# Designing a minibinder against a CENP-V/GFA domain protein

The target is a CENP-V/GFA domain-containing protein from Roseobacteraceae.

Target sequence: MSAIHEGGCLCGDLRYALSEKPMRLTWCSCQFCQRMTGAPMNALAGFQGAAFKVMSGAPRVFTHVSEGSGKELYLNSCPNCATTVFIELERFPGFVGVMTGTLDDPNWFERSPENSKYIFTSSAQKGTLVQAGFPVFEEHASTLDGSAITPVVYDEHCLVRG

Starting binder: DFGNPTPRERAILARIEAEYERQRVELRAELEAAGASPEEIEKALQRLKLQSFDQVMVVLGTSFPFQQ

Backbone model:
């Protein structure tokens, strides 16, 4: 339970530690996440801020202002090697989103239909794989006014069509 | 835990929290009456908690590069 799990940037200057399992796992294929990462989706693990600690180095912070909502998102990257390691949200200061590719062991927690989701598959690149059994949302996982949305769950692994 | 929500956001967040609390109590009672194991109950309550978390995250907002 109290094991410490670490991660960091490519060059090793910016390091962090996690003391709890993530609250929520997300694969997001919105255009912002694709542009931010340079990848077909952002693999993000959400943690309580109390579970996350920068152990060495100091991040360079880029403030992104959301075009639709005006809310700010803070990208934390290594000032030497440019790796984006974690994100924070203006409106949810108790949340830290860790880029799971920066974990020393990205498999220290289970990914399951109960804790993981795909979002914004409507803008995913053609051929992006969606795993059978996992909840899938074409856009947000909730309405903008805060009501639940029922996900689609596929019986077989499937590829997003262009 | 939330940074400077607007009055509208506060009202929506309060509704989400109240709904989650009612649903959590009701779901636990239903599963106990049905004889569900402690593990089954924990999984179901976790799913409900994460649904509520997703609602909060959307209301508080991440980027919407597709909005016009």
């Amino acid at each position: 339970m109290s094991a410490i799990h670490e991660g960091g940037c490519l060059c090793g200057d910016l390091r962090y530690a996690l003391s709890e399992k993530p609250m929520r796992l997300t694969w997001c294929s919105c255009q912002f996440c694709q542009r931010m990462t340079g990848a077909p989706m952002n693999a993000l693990a959400g943690f309580q801020g109390a579970a996350f600690k920068v152990m060495s180095g100091a991040p360079r912070v880029f403030t992104h202002v959301s075009e639709g909502s005006g809310k700010e998102l803070y990208l934390n990257s290594c000032p030497n090697c440019a790796t984006t390691v974690f994100i924070e949200l203006e409106r949810f200061p108790g949340f830290v989103g860790v880029m799971t590719g920066t974990l020393d062991d990205p498999n220290w927690f289970e990914r399951s239909p109960e804790n993981s989701k795909y979002i914004f598959t409507s803008s995913a690149q053609k051929g992006t794989l969606v795993q059978a059994g996992f909840p899938v949302f074409e856009e947000h996982a909730s309405t903008l006014d805060g009501s639940a949305i029922t996900p689609v769950v596929y019986d077989e692994h499937c590829l997003v069509r262009g | 835990d939330f940074g400077n929500p607007t009055p509208r956001e506060r009202a929506i967040l309060a509704r989400i929290e109240a709904e989650y609390e009612r649903q959590r109590v009701e779901l636990r009672a239903e599963l106990e009456a049905a004889g569900a194991s402690p593990e089954e109950i924990e999984k179901a309550l976790q799913r409900l908690k994460l649904q509520s978390f997703d609602q909060v995250m959307v209301v508080l907002g991440t980027s919407f590069p597709f909005q016009q």

All structures and effects described here come from computational predictions and their comparison, not from measurements.

## The binder's terminal loops

The first candidate is D1Q+F64Y. The binder's Asp1 grazes the target's Phe92, Pro93 and Gly94, and Phe64 brushes target Ser66. The predicted effect is positive, making this the incumbent. Gln1 remains peripheral, while Tyr64 rests against target Gly68, Ser69, His140 and Leu144. That packing may explain the gain, though neither mutation is tested alone.

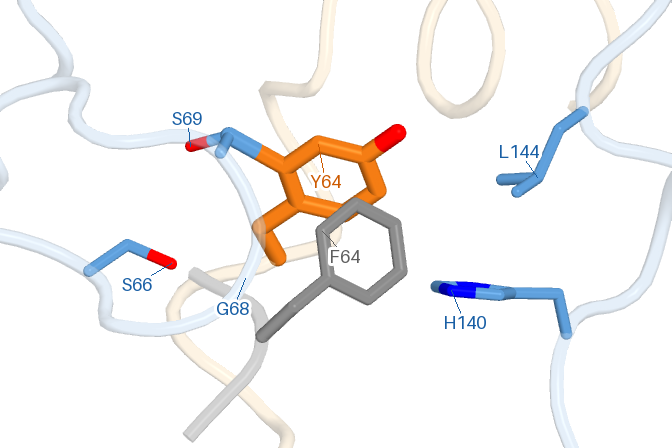
F64Y near target Gly68, Ser69, His140 and Leu144, with the old side chain gray, the new one orange and target residues blue. The close-ups each come from a single predicted structure, whose polar contacts are dashed; the discussion ignores those that don't recur across predictions.

R47Q+P65M+Q67L replaces Arg47, which forms a salt bridge with target Glu114, and two tail residues without stable contacts. It is predicted to bind far worse. Gln47 hardly reaches Glu114, and the new tail side chains only skim the target around Phe32, probably too little to repay the lost charge pair.

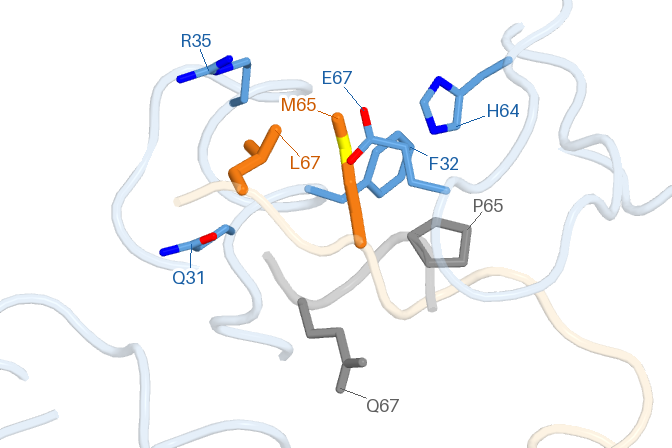
P65M and Q67L near target Gln31, Phe32 and Glu67.

In E9L+G61L, Glu9 starts out salt-bridged to target Arg91, and Gly61 lightly touches target Ser69. The predicted effect is strongly negative, and no reliable pose emerges. Leucine cannot pair with arginine, and it may also restrict the loop where glycine bends freely.

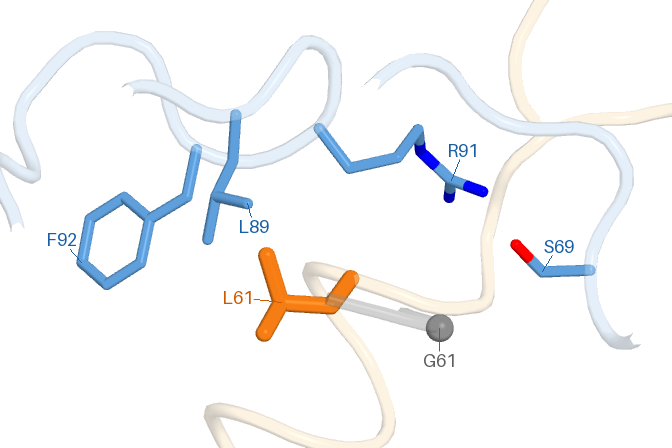
G61L overlaid on the incumbent's pose, near target Ser69 and Arg91.

T62D+F66M changes Thr62, which lies against target Leu89 and Arg91, and Phe66, which grazes target Phe32 and Phe120. The pair is predicted to impair binding. Met66 settles on Phe32, but Asp62 only brushes target Ser66 and Ser69, and the binder's Tyr64 leaves target His140. A charge beside Leu89 may displace the loop.

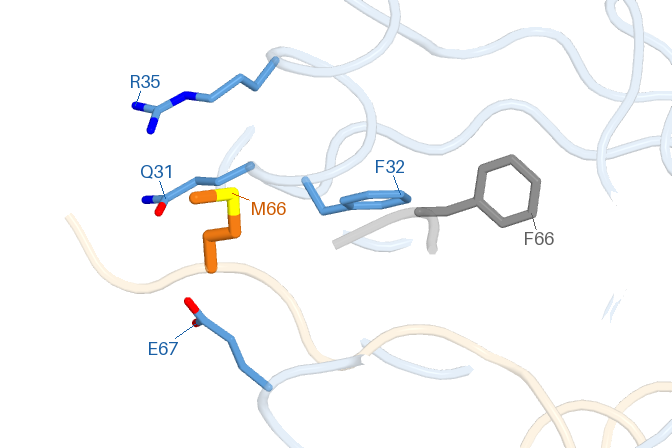
F66M beside target Gln31 and Phe32.

## The helices and the target's central surface

Next comes R15Q+Q55D+S63G. Arg15 hydrogen-bonds to the backbone of target Asp145. Gln55 bonds to that of target Gly146 and nestles against Ser142, Ser147 and Ala148, while the binder's Ser63 just reaches target His140. The candidate is predicted to bind much worse, with its placement uncertain. The shorter replacements probably miss the backbone, and Asp55 may repel Asp145.

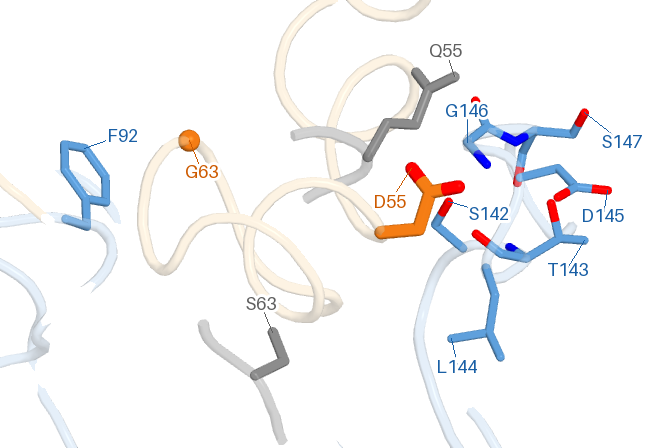
Q55D and S63G overlaid on the incumbent's pose, with target Ser142, Asp145 and Gly146.

R15Y+K43N+F53L alters the same arginine, along with Lys43, which leans on target Glu114, and Phe53, which sits against target Met23, Arg24, Phe92 and Phe95. The predicted effect is sharply negative, leaving no dependable pose. Leucine may underfill this largely hydrophobic patch, although losing two positive charges near target acids could matter as much.

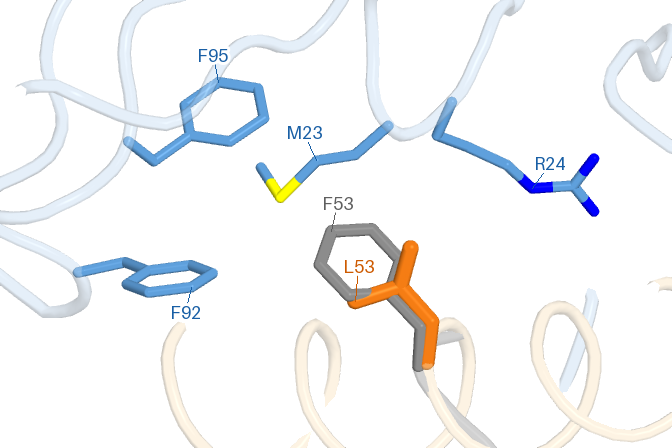
F53L overlaid on the incumbent's pose, among target Met23, Arg24, Phe92 and Phe95.

F53I+F66R+Q68R revisits Phe53 and the loosely placed Phe66, and replaces Gln68, which contacts target Gln31. This is predicted to impair binding severely, and the complex is again unresolved. Both aliphatic replacements suggest that position 53 prefers an aromatic ring, though each comes with other mutations.

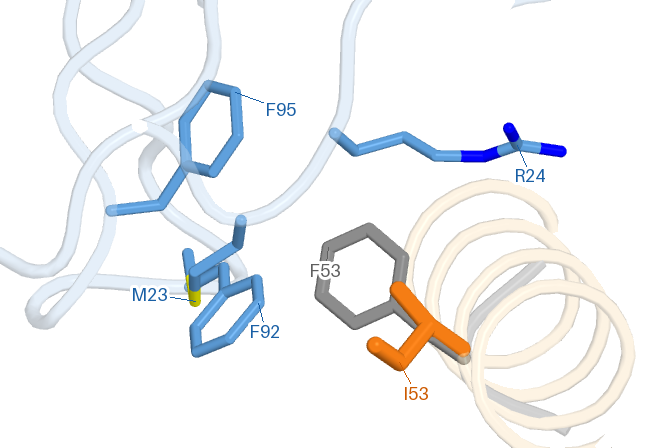
F53I overlaid on the incumbent's pose, near target Met23, Phe92 and Phe95.

In Q46M+L50V+L60V, Gln46 initially grazes target Glu114, Leu50 contacts target Arg24 and Asn115, and Leu60 lies along target Arg91, bonding to it through its own backbone. The candidate is predicted to bind worse. Met46 gains packing on Glu114, but Val50 loses Asn115, and Val60 gives up the hydrogen bond and most of its contact. Valine seems too short for these sites.

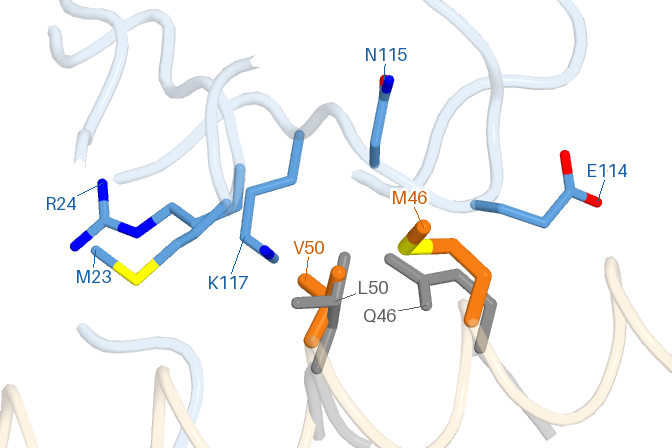
L50V and Q46M facing target Arg24, Glu114 and Asn115.

E9D+R15W+L50M changes the binder's partners for target Arg91, Asp145 and the Arg24/Asn115 pair, respectively. The predicted effect is heavily negative, without a trustworthy pose. Tryptophan may be unable to reproduce arginine's backbone bond, but the cause cannot be singled out.

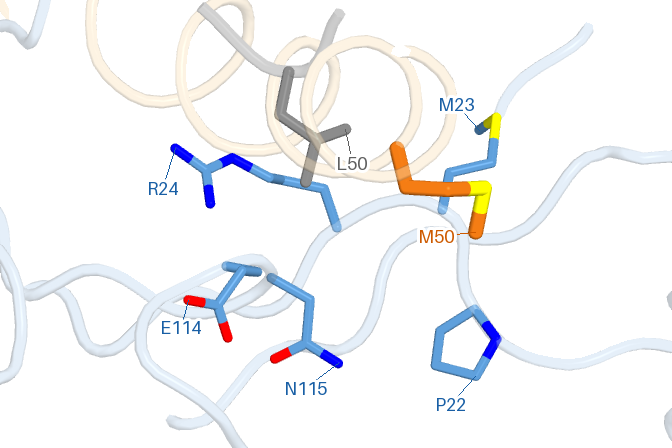
L50M overlaid on the incumbent's pose, near target Arg24 and Asn115.

D54L+Y64R+P65M involves Asp54, which forms salt bridges with target Arg24 and Lys117, as well as Tyr64, lying by target Ser69 and His140, and Pro65, which has no lasting contact. It is predicted to bind far worse, and no convincing complex forms. Leucine would leave two target positive charges without their partner, a likely cost.

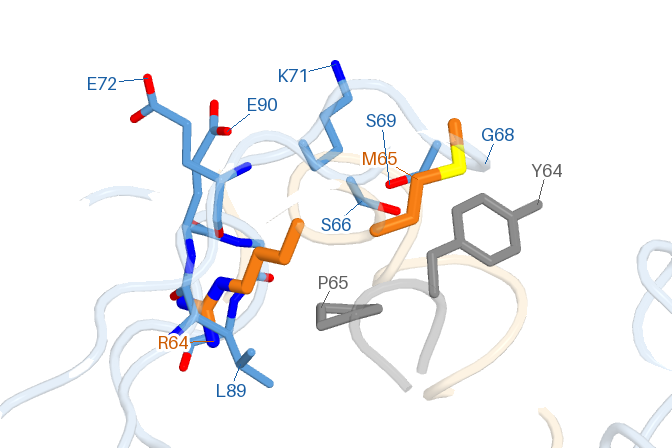
Y64R and P65M overlaid on the incumbent's pose, near target Ser66, Ser69 and Lys71.

## Around target Arg91 and along the second helix

G3A+E21A+T62A introduces three alanines. Gly3 makes backbone hydrogen bonds with target Arg91, Glu21 has no regular target partner, and Thr62 contacts target Leu89 and Arg91. The combination is predicted to improve binding and becomes the incumbent. Ala3 keeps the bonds and adds packing against Arg91 and target Pro93, whereas Ala62 only brushes Leu89. The methyl at position 3 is a plausible, though unisolated, contributor.

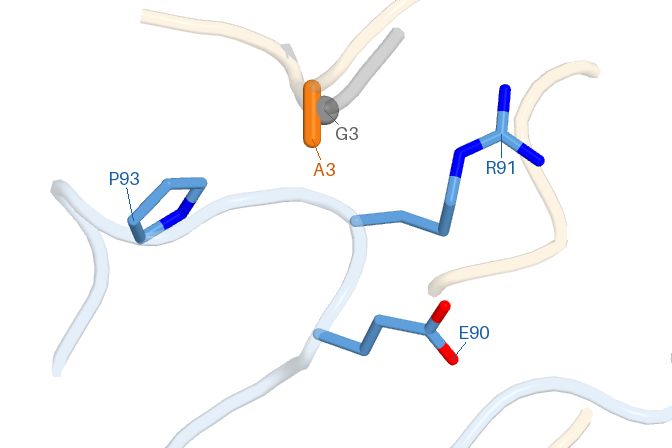
G3A beside target Glu90, Arg91 and Pro93.

R47M+Q55M+S63Y replaces Arg47, paired with target Glu114, Gln55, bonded to target Gly146, and Ser63, at the edge of target His140. The predicted effect is strongly negative, with no credible pose. Methionine offers length but neither the charge nor the hydrogen-bond donor that these sites appear to need.

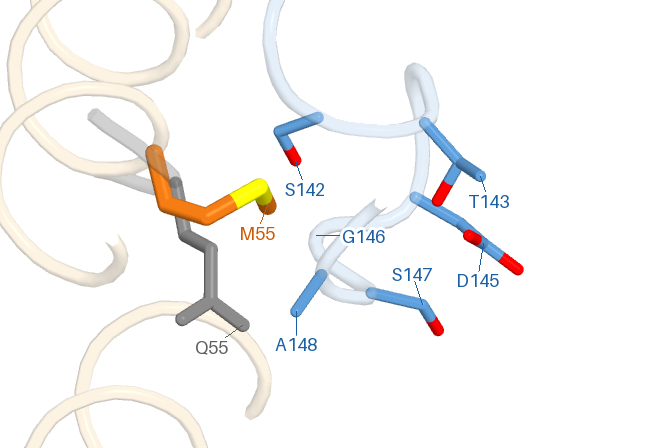
Q55M overlaid on the incumbent's pose, near target Ser142, Gly146 and Ala148.

L50R+Q67Y changes Leu50, on target Arg24 and Asn115, and Gln67, which skims the target around Phe32 and Glu67. It is predicted to impair binding greatly. Arg50 keeps leucine's contacts and bonds to the backbone of target Met23, while Tyr67 meets target Gln31 and Arg35. However, the binder's Ala3 and Leu60 each lose a backbone bond to target Arg91, suggesting a costly shift in the pose.

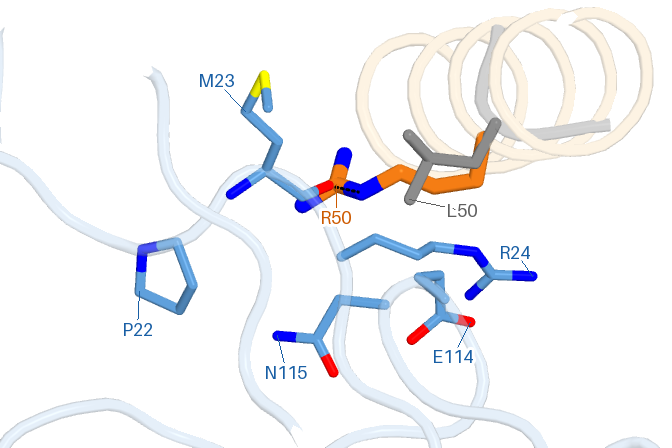
L50R near target Met23, Arg24 and Asn115.

E9D+L50Y+V58T returns to Glu9, paired with target Arg91, and to Leu50, and also changes Val58, which rests on target His140, Ser142 and Leu144. This candidate is predicted to bind much worse. Locally it looks sound: Asp9 retains the salt bridge, Tyr50 additionally reaches target Glu114, and Thr58 hydrogen-bonds to Ser142. Yet the same backbone bonds to Arg91 disappear, so a larger residue at position 50 may be shifting the binder.

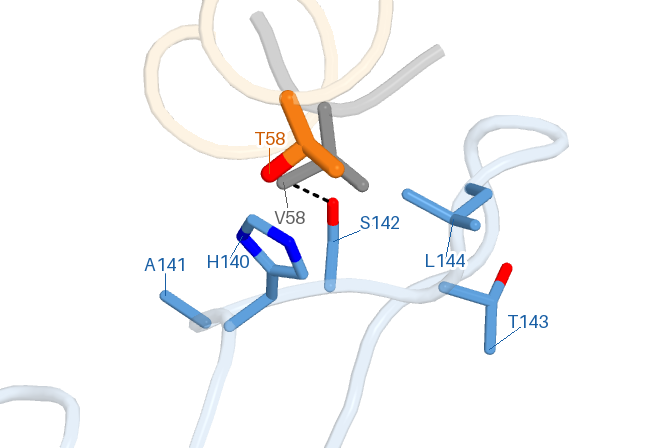
V58T against target His140, Ser142 and Leu144.

In V59D+Y64H, Val59 starts out grazing target Leu144, Asp145 and Gly146, while Tyr64 has no stable contact in the current incumbent. The predicted effect is severely negative, and the pose is uncertain. Lost contacts explain little, but an acid near Asp145 could be repelled.

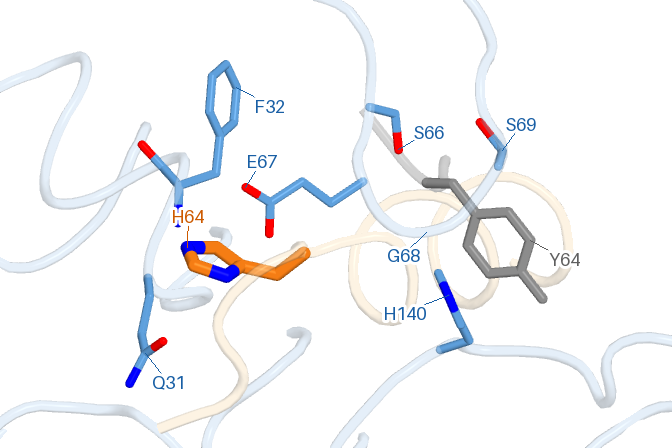
Y64H overlaid on the incumbent's pose, near target Ser66, Ser69 and His140.

## The amino terminus and the charged contacts

Q1I+E9S+L60E changes Gln1, now resting on target Phe92, plus Glu9 and Leu60, which both hold target Arg91. It is predicted to bind far worse, with no reliable placement. Serine removes the salt bridge, and glutamate, despite its complementary charge, may be a poor substitute for leucine's packing.

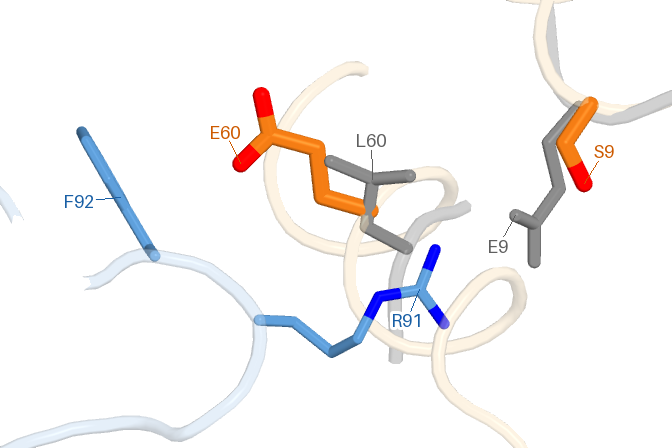
L60E and E9S overlaid on the incumbent's pose, beside target Arg91 and Phe92.

F2Y+P5V+Q46L replaces Phe2, which lies on target Phe92, Pro5, which brushes target Arg91, and Gln46, which now contacts target Glu114. The predicted effect is positive, and this candidate takes over as incumbent. Each new residue keeps its predecessor's contact, so the contacts do not explain the gain. Leucine's preference for helices might contribute.

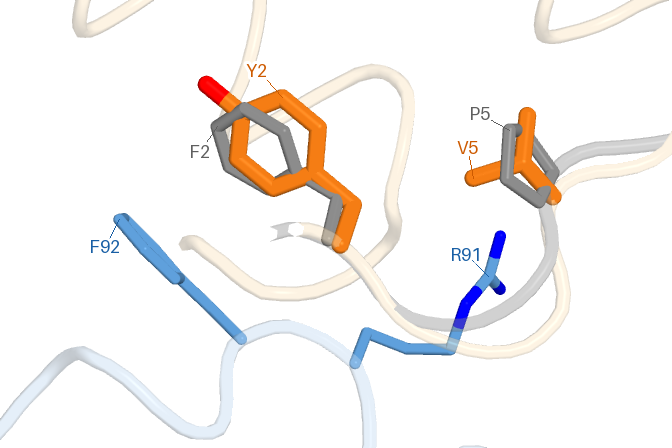
F2Y and P5V near target Arg91 and Phe92.

N4A+D54Y changes Asn4, in slight contact with target Glu90 and Arg91, and Asp54, which bridges target Arg24 and Lys117 and touches Ala141. It is predicted to impair binding sharply, and no well-defined pose remains. As with leucine here, losing the negative charge is the likely problem, perhaps compounded by bulk.

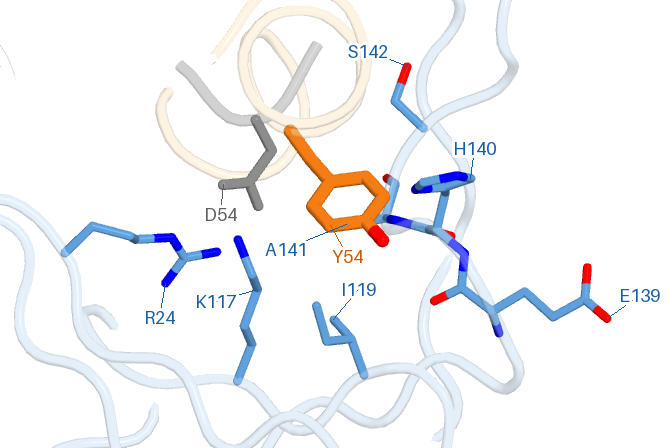
D54Y overlaid on the incumbent's pose, near target Arg24, Lys117 and Ala141.

## The whole interface

The best design carries D1Q+F2Y+G3A+P5V+E21A+Q46L+T62A+F64Y. It is predicted to bind far better than the starting binder, with a confidently modelled interface.

Final binder: QYANVTPRERAILARIEAEYARQRVELRAELEAAGASPEEIEKALLRLKLQSFDQVMVVLGASYPFQQ

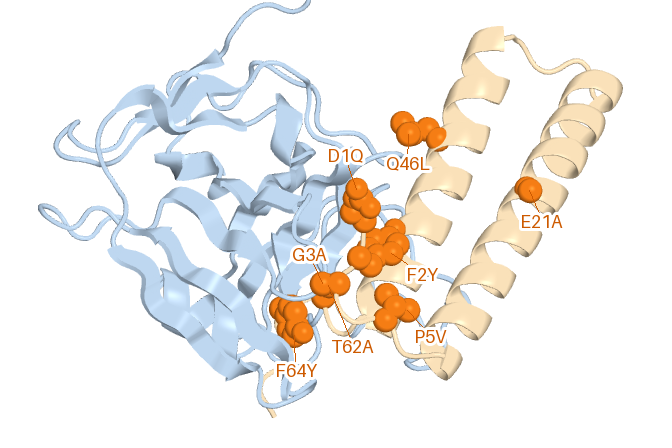
The final complex, with the target pale blue, the binder pale orange and side chains that differ from the start as orange spheres.

Because mutations always come in groups, preferences at single positions are inferences. The predictions favor keeping the second helix's contact face: aromatic Phe53 and hydrophobic Met57 against target Phe92 and Phe95, medium-sized Leu50 against target Arg24 and Asn115, and Val58 against target His140 and Leu144.

Around that core, they favor matched charges: the binder's Asp54 with target Arg24 and Lys117, Arg47 with target Glu114, and Glu9 with target Arg91. Long hydrogen-bond donors, the binder's Arg15 and Gln55, suit the target backbone at Asp145 and Gly146. Target Arg91 also takes backbone bonds and packing from the binder's small Ala3 and hydrophobic Leu60, with an aromatic residue at position 2 covering neighboring Phe92.

The predictions disfavor removing those charges or donors, resizing Leu50, dropping the ring at position 53, or adding acids at binder positions 55, 59, 60 and 62. They favor modest changes at the rim that leave the core and the bonds to Arg91 in place.